Engineer: The target is a helix-turn-helix domain protein: MALKLARIESRLTQKQLADKIGVTQQTIAKWELGVSTPNHFKHMRAIERELNRPIDKLFSDLFCDRKPTA

The starting design is a 93-residue minibinder: SMSLQELIELLERIIDRAEKELDKEMELTPEERRRKSRIIARILKVLRRRYAEEGGGVELIEEVVDEVFEEPDDKSPSAKRLKELLLKYIRSQ

Here is the predicted structure of the unmutated complex.
């Protein structure tokens, strides 16, 4: 969700963002759906540069350790 | 003293080297790859927090890596090796 909103705010299509990052459009789609997250630090940094947002604001699942079940 | 941007660029070089060497040494399972991704993302988050609180240079990167790897729940060979490689390349700076 947050990644998709940031991409749309930057006026980029999935393909345009993918081209700027150096990944496939399908990879961007999977990231936006939460199916996967960036595998390499270089991709995390490229995303931050293109969307002008810290990675922790774009991918909360990467920083959300398992919450204790209440 | 280093700016945060300079420190992040140094961190980027260190992590890139460690990732490349780890890929040469091991074939990570999907779970191991997700764990690696969480670890390296957490290093960046902790570095930004610590820098905002106290500033610092190269020595801060080592402290951040030590902090991130304090969690005892990850004893996998790949996580242990990633820590070793990171420390090796930090100390070669």
């Amino acid at each position: 969700m947050a990644l998709k909103l940031a991409r749309i705010e930057s006026r980029l299509t999935q393909k345009q963002l993918a081209d700027k990052i150096g990944v496939t459009q399908q990879t961007i789609a999977k990231w936006e759906l939460g199916v996967s997250t960036p595998n390499h630090f270089k991709h995390m940094r490229a995303i931050e540069r293109e969307l002008n947002r810290p990675i922790d604001k774009l991918f909360s699942d990467l920083f959300c350790d398992r919450k204790p079940t209440a | 003293s280093m700016s945060l941007q300079e420190l992040i660029e140094l961190l980027e070089r260190i992590i890139d080297r460690a990732e490349k060497e780890l890929d040469k040494e091991m074939e990570l399972t999907p779970e191991e790859r997700r764990r690696k991704s969480r670890i390296i993302a957490r290093i960046l988050k902790v570095l930004r927090r610590r820098y905002a609180e106290e500033g610092g240079g190269v020595e801060l990167i080592e402290e951040v890596v030590d902090e991130v790897f304090e969690e005892p729940d990850d004893k996998s060979p790949s996580a242990k090796r990633l820590k070793e490689l990171l420390l090796k390349y930090i100390r070669s700076q």

How does it sit?

Analyst: Its first two helices meet the target. Binder L11, I15, I40 and L44 surround target F41, while A41 rests against target M44 and F63. Binder E12, R42 and R48 form salt bridges with target R45 and R49, D65 and E48, respectively. All structures and outcomes here are model predictions, untested by experiment.

Engineer: What does the first round, E12Q/E19Q/I40L/E71Y, do?

Analyst: The modelled interface deteriorates. In helix 1, neutral Q12 gives up the salt bridges to target R45 and R49, and Q19 hydrogen-bonds to the backbone of target N39 instead of F41. Lost charge pairing may contribute, but no edit is isolated.

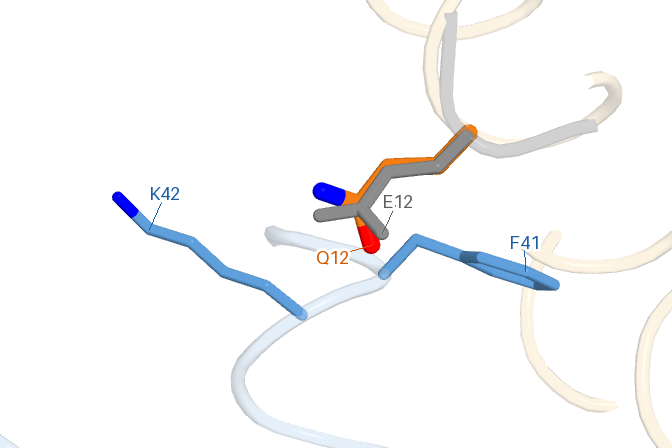
E12Q near target F41 and K42, with the old binder laid onto the new pose, the old side chain gray, the new orange and the target blue. Throughout, dashed lines are the polar contacts of just the one model drawn; the text follows the consensus of the predictions, so the two can differ.

Engineer: And A41V/R42K, in helix 2?

Analyst: The modelled interface holds about level, so the starting design stays. V41 additionally reaches target I55 and D56, while the binder's new lysine hardly meets target D65. Gain and loss may cancel.

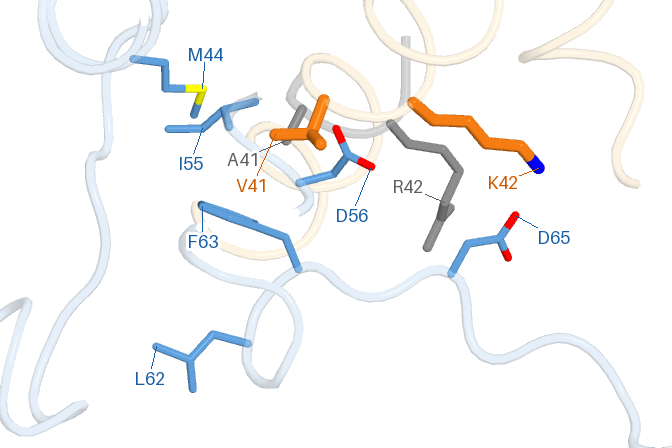
A41V/R42K with target M44, I55, D56, L62, F63 and D65.

Engineer: What about I15E/L44P?

Analyst: The modelled interface deteriorates. Both residues still touch target F41, but glutamate puts charge beside an aromatic ring, and proline probably strains helix 2.

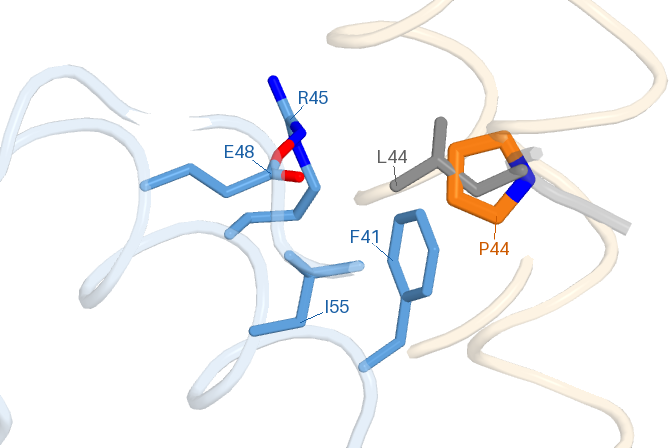
L44P with target F41, R45, E48 and I55.

Engineer: How does E19N/R48K fare?

Analyst: The modelled interface deteriorates sharply, and no reliable pose emerges. E19 in helix 1 had met target H40 and the F41 backbone, and R48 in helix 2 had paired with target E48. The shorter replacements may not reach.

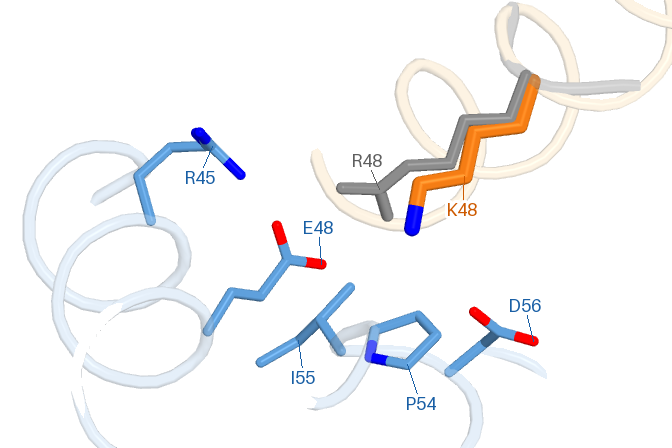
R48K laid onto the earlier pose, near target R45, E48, P54, I55 and D56.

Engineer: Next is K36R/A41I/L44W/E71R.

Analyst: Here the modelled interface deteriorates. Binder I41 reaches target I55 and W44 hydrogen-bonds to target E48, but R36 loses the bond to the target N39 backbone, and E12 its bridge to target R49. The added bulk may fit poorly.

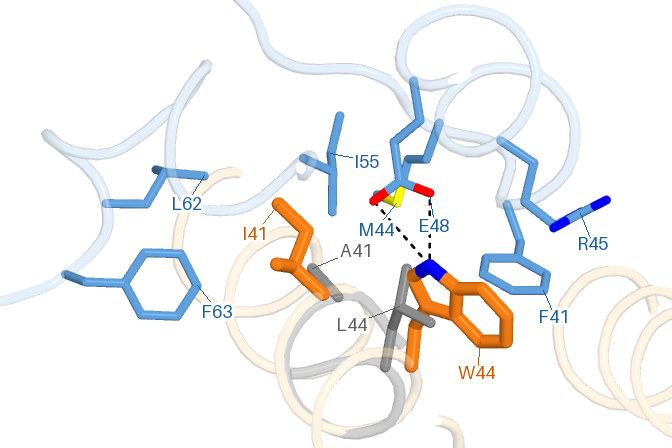
A41I/L44W with target F41, M44, R45, E48, I55, L62 and F63.

Engineer: What happens with E19R/R48A?

Analyst: The modelled interface deteriorates severely, leaving the binder's placement uncertain. Alanine cannot pair with target E48, and arginine reverses the charge beside target H40. These positions again change together, so either could be responsible.

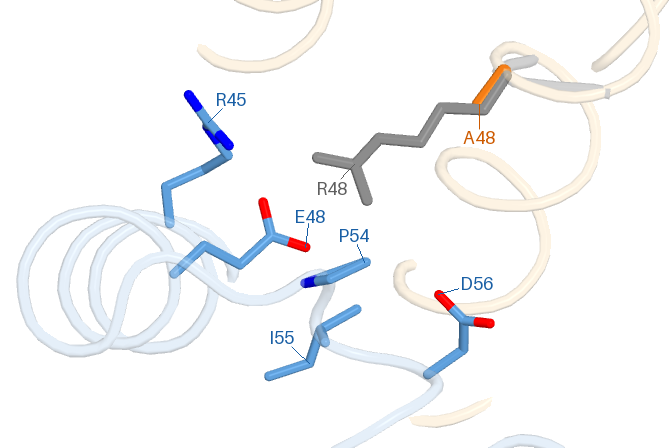
R48A laid onto the earlier pose, near target R45, E48, P54, I55 and D56.

Engineer: And S37Q/A41L?

Analyst: The modelled interface deteriorates markedly. Q37 keeps the bond to the target P38 backbone and adds one to target T37, while L41 reaches target I55 and L62. Binder I40 loses target M44, though, perhaps because its larger helix 2 neighbors crowd it.

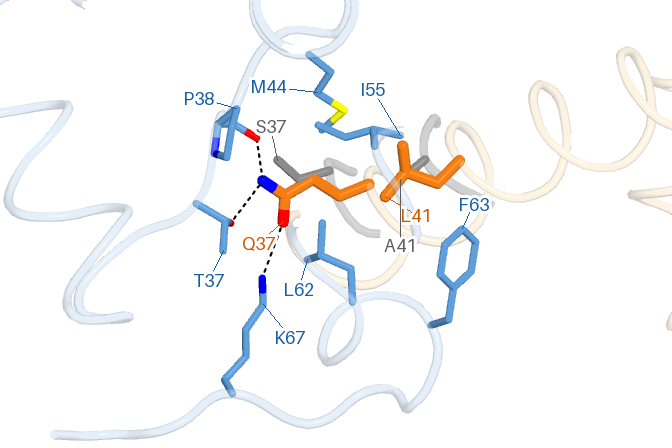
S37Q/A41L with target T37, P38, M44, I55, L62, F63 and K67.

Engineer: What comes of E9D/R42Y?

Analyst: The modelled interface improves, making this the best design so far. Binder Y42 trades the salt bridge with target D65 for contact with target F63, plausibly a good aromatic match. D9 in helix 1 has no steady contact, though its contribution cannot be excluded.

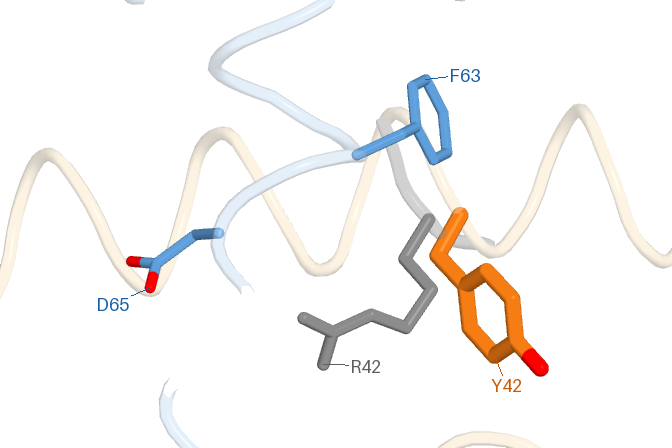
R42Y with target F63 and D65.

Engineer: On that background, I15L/D23L/R38F/L44Y?

Analyst: The modelled interface deteriorates. Binder F38 lies against target L62, F63 and R66, and Y44 hydrogen-bonds to target E48, while E12 loses its bridge to target R49. The contacts offer no clear explanation.

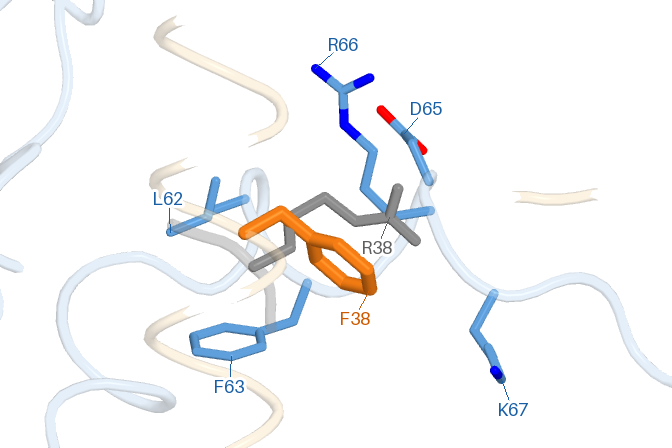
R38F with target L62, F63, D65, R66 and K67.

Engineer: How about S37Y/L44I?

Analyst: The modelled interface deteriorates steeply. Y37 leaves the target P38 backbone for target F41, M44, I55 and F63. The pose shifts, and binder L11 and E12 lose target F41, suggesting that the large ring displaces helix 1.

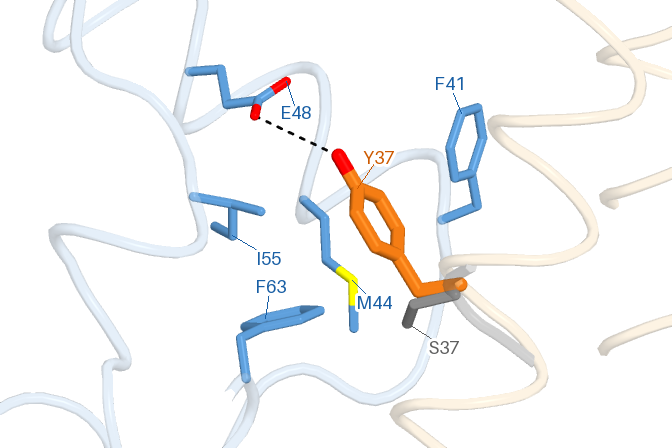
S37Y near target F41, M44, E48, I55 and F63, with the old binder laid onto the new pose.

Engineer: And S37G/I40L?

Analyst: The modelled interface improves, and both edits carry forward. G37 gives up the bond to target P38, and L40 keeps target F41 and M44. Binder R33 and K36 now lean against target N39, and E19 hydrogen-bonds to target H40. Removing a side chain may let helix 2 settle closer, outweighing E12's lost bridge to target R49.

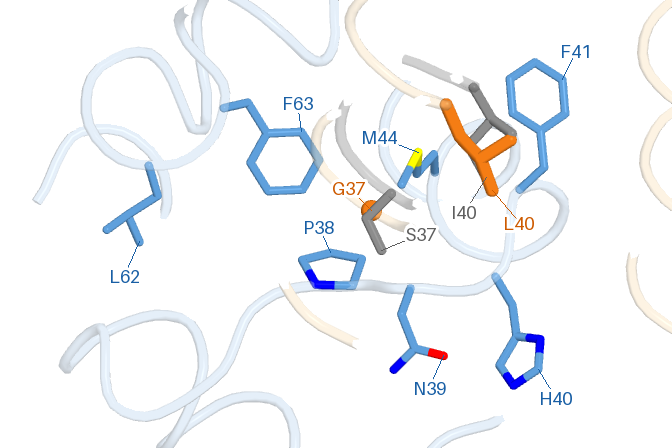
S37G/I40L with target P38, N39, H40, F41, M44, L62 and F63.

Engineer: What does K36W/A41L do?

Analyst: Against the best design so far, the modelled interface deteriorates sharply. W36 loses target N39, and L41 leaves target F63 for F41, R45 and I55. The binder shifts and L11 slips off target F41, possibly to accommodate the bulk.

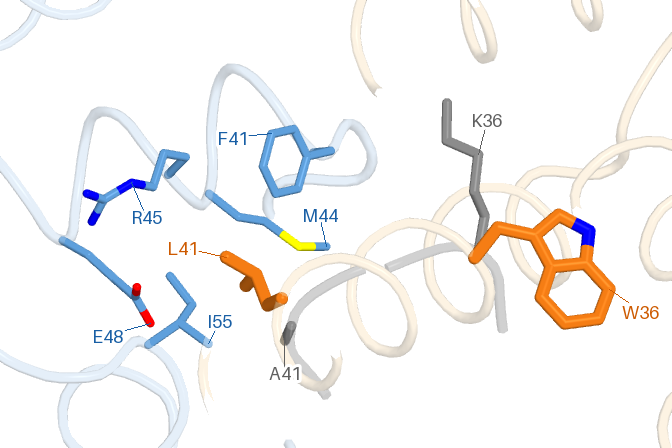
K36W/A41L near target F41, M44, R45, E48 and I55, with the old binder laid onto the new pose.

Engineer: Then I15V/L44R?

Analyst: The modelled interface deteriorates greatly, with no dependable pose. Both original residues flanked target F41. Valine covers less and arginine brings charge, which probably disrupts that hydrophobic cluster.

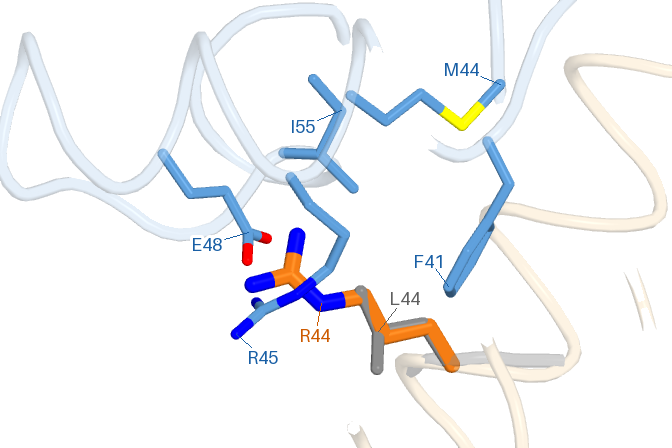
L44R laid onto the earlier pose, near target F41, M44, R45, E48 and I55.

Engineer: What about L11I/A41L?

Analyst: The modelled interface deteriorates. I11 in helix 1 only grazes target F41. Binder L41 adds target I55 and F59, but K36 no longer leans on target N39. Weaker cover of the ring or crowding could explain it.

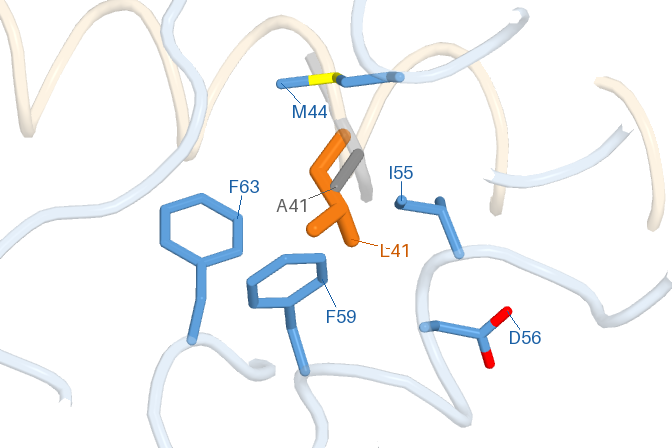
A41L with target M44, I55, D56, F59 and F63.

Engineer: And K36N/K45E?

Analyst: The modelled interface deteriorates substantially. The shorter N36 loses target N39, and binder E45 places negative charge near target D56, where repulsion is likely. The pose shifts, costing E19 its hydrogen bonds.

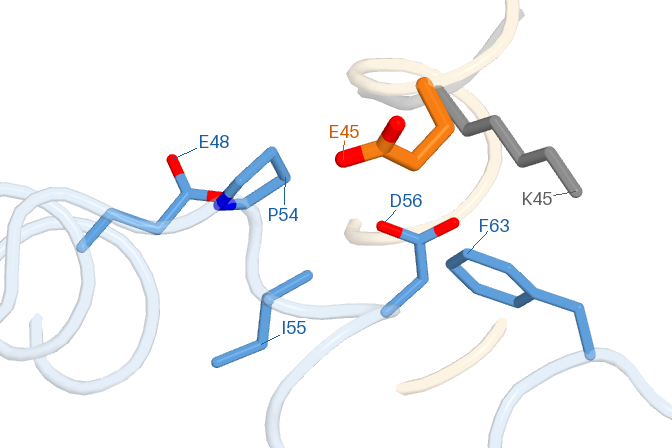
K45E with target E48, P54, I55, D56 and F63.

Engineer: How does I8L/R38K/K45V/K80I fare?

Analyst: The modelled interface improves, giving a new best design so far. In helix 2, K38 leaves target F63 for L62 and a salt bridge with D65, while V45 touches target D56 and F63. Target R45 gains a hydrogen bond from the L8 backbone and a bridge with D9. I80 in helix 4 has no steady contact. Better charge pairing and packing may both help.

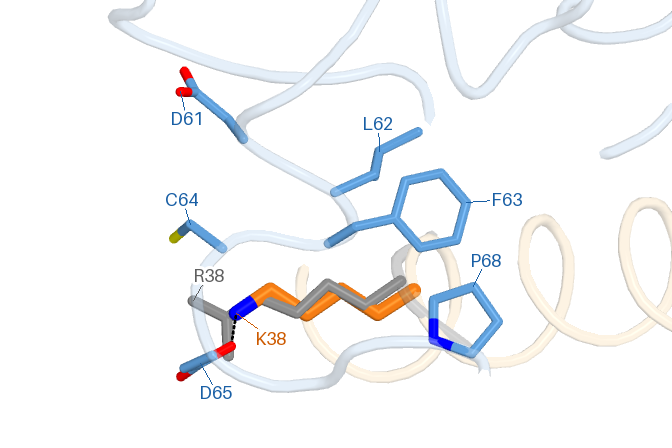
R38K with target D61, L62, F63, C64, D65 and P68.

Engineer: What happens with K36Y/I39W/L44Y/D73Q?

Analyst: The modelled interface deteriorates drastically, and the pose becomes uncertain. Binder K36 had held target N39, and L44 had fitted against target F41 and I55, while I39 and loop residue D73 only brushed target R66. Three large rings may overload helix 2.

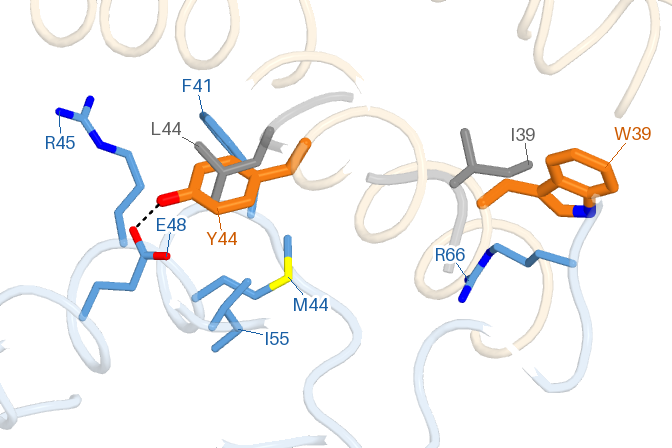
I39W/L44Y laid onto the earlier pose, near target F41, M44, R45, E48, I55 and R66.

Engineer: Which design is best overall?

Analyst: The one carrying I8L/E9D/S37G/R38K/I40L/R42Y/K45V/K80I, whose modelled interface is confidently placed and improves greatly on the start: SMSLQELLDLLERIIDRAEKELDKEMELTPEERRRKGKILAYILVVLRRRYAEEGGGVELIEEVVDEVFEEPDDKSPSAIRLKELLLKYIRSQ

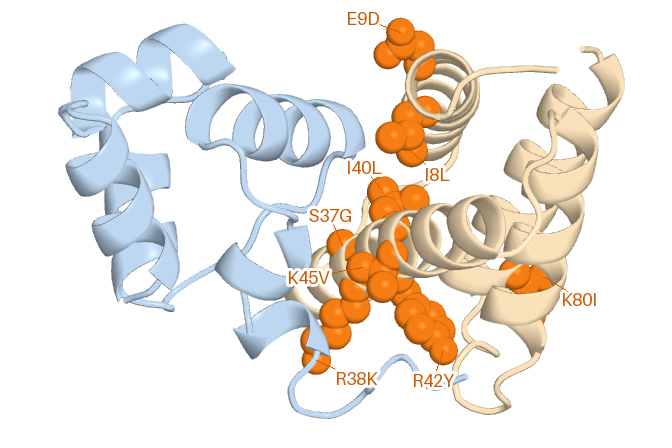
The final complex, with the target pale blue, the binder pale orange and side chains changed from the start as orange spheres.

Engineer: What does this target want from a binder?

Analyst: The predictions favor aliphatic side chains around target F41, supplied by binder L11, I15, L40 and L44. They favor small residues at binder 37 and 41, though valine seems tolerated at 41, with Y42 and V45 against target F63.

Around that core, they favor acidic D9 and E12 facing target R45, K38 facing target D65, and R48 facing target E48. Binder E19 and K36 supply hydrogen bonds along target N39 to F41.

They disfavor bulk at binder 36, 37 and 41, replacing L44, charge at 15, and an acid facing target D56. Since every round combines edits, these preferences remain inferences, and extra contacts alone do not ensure stronger predicted binding.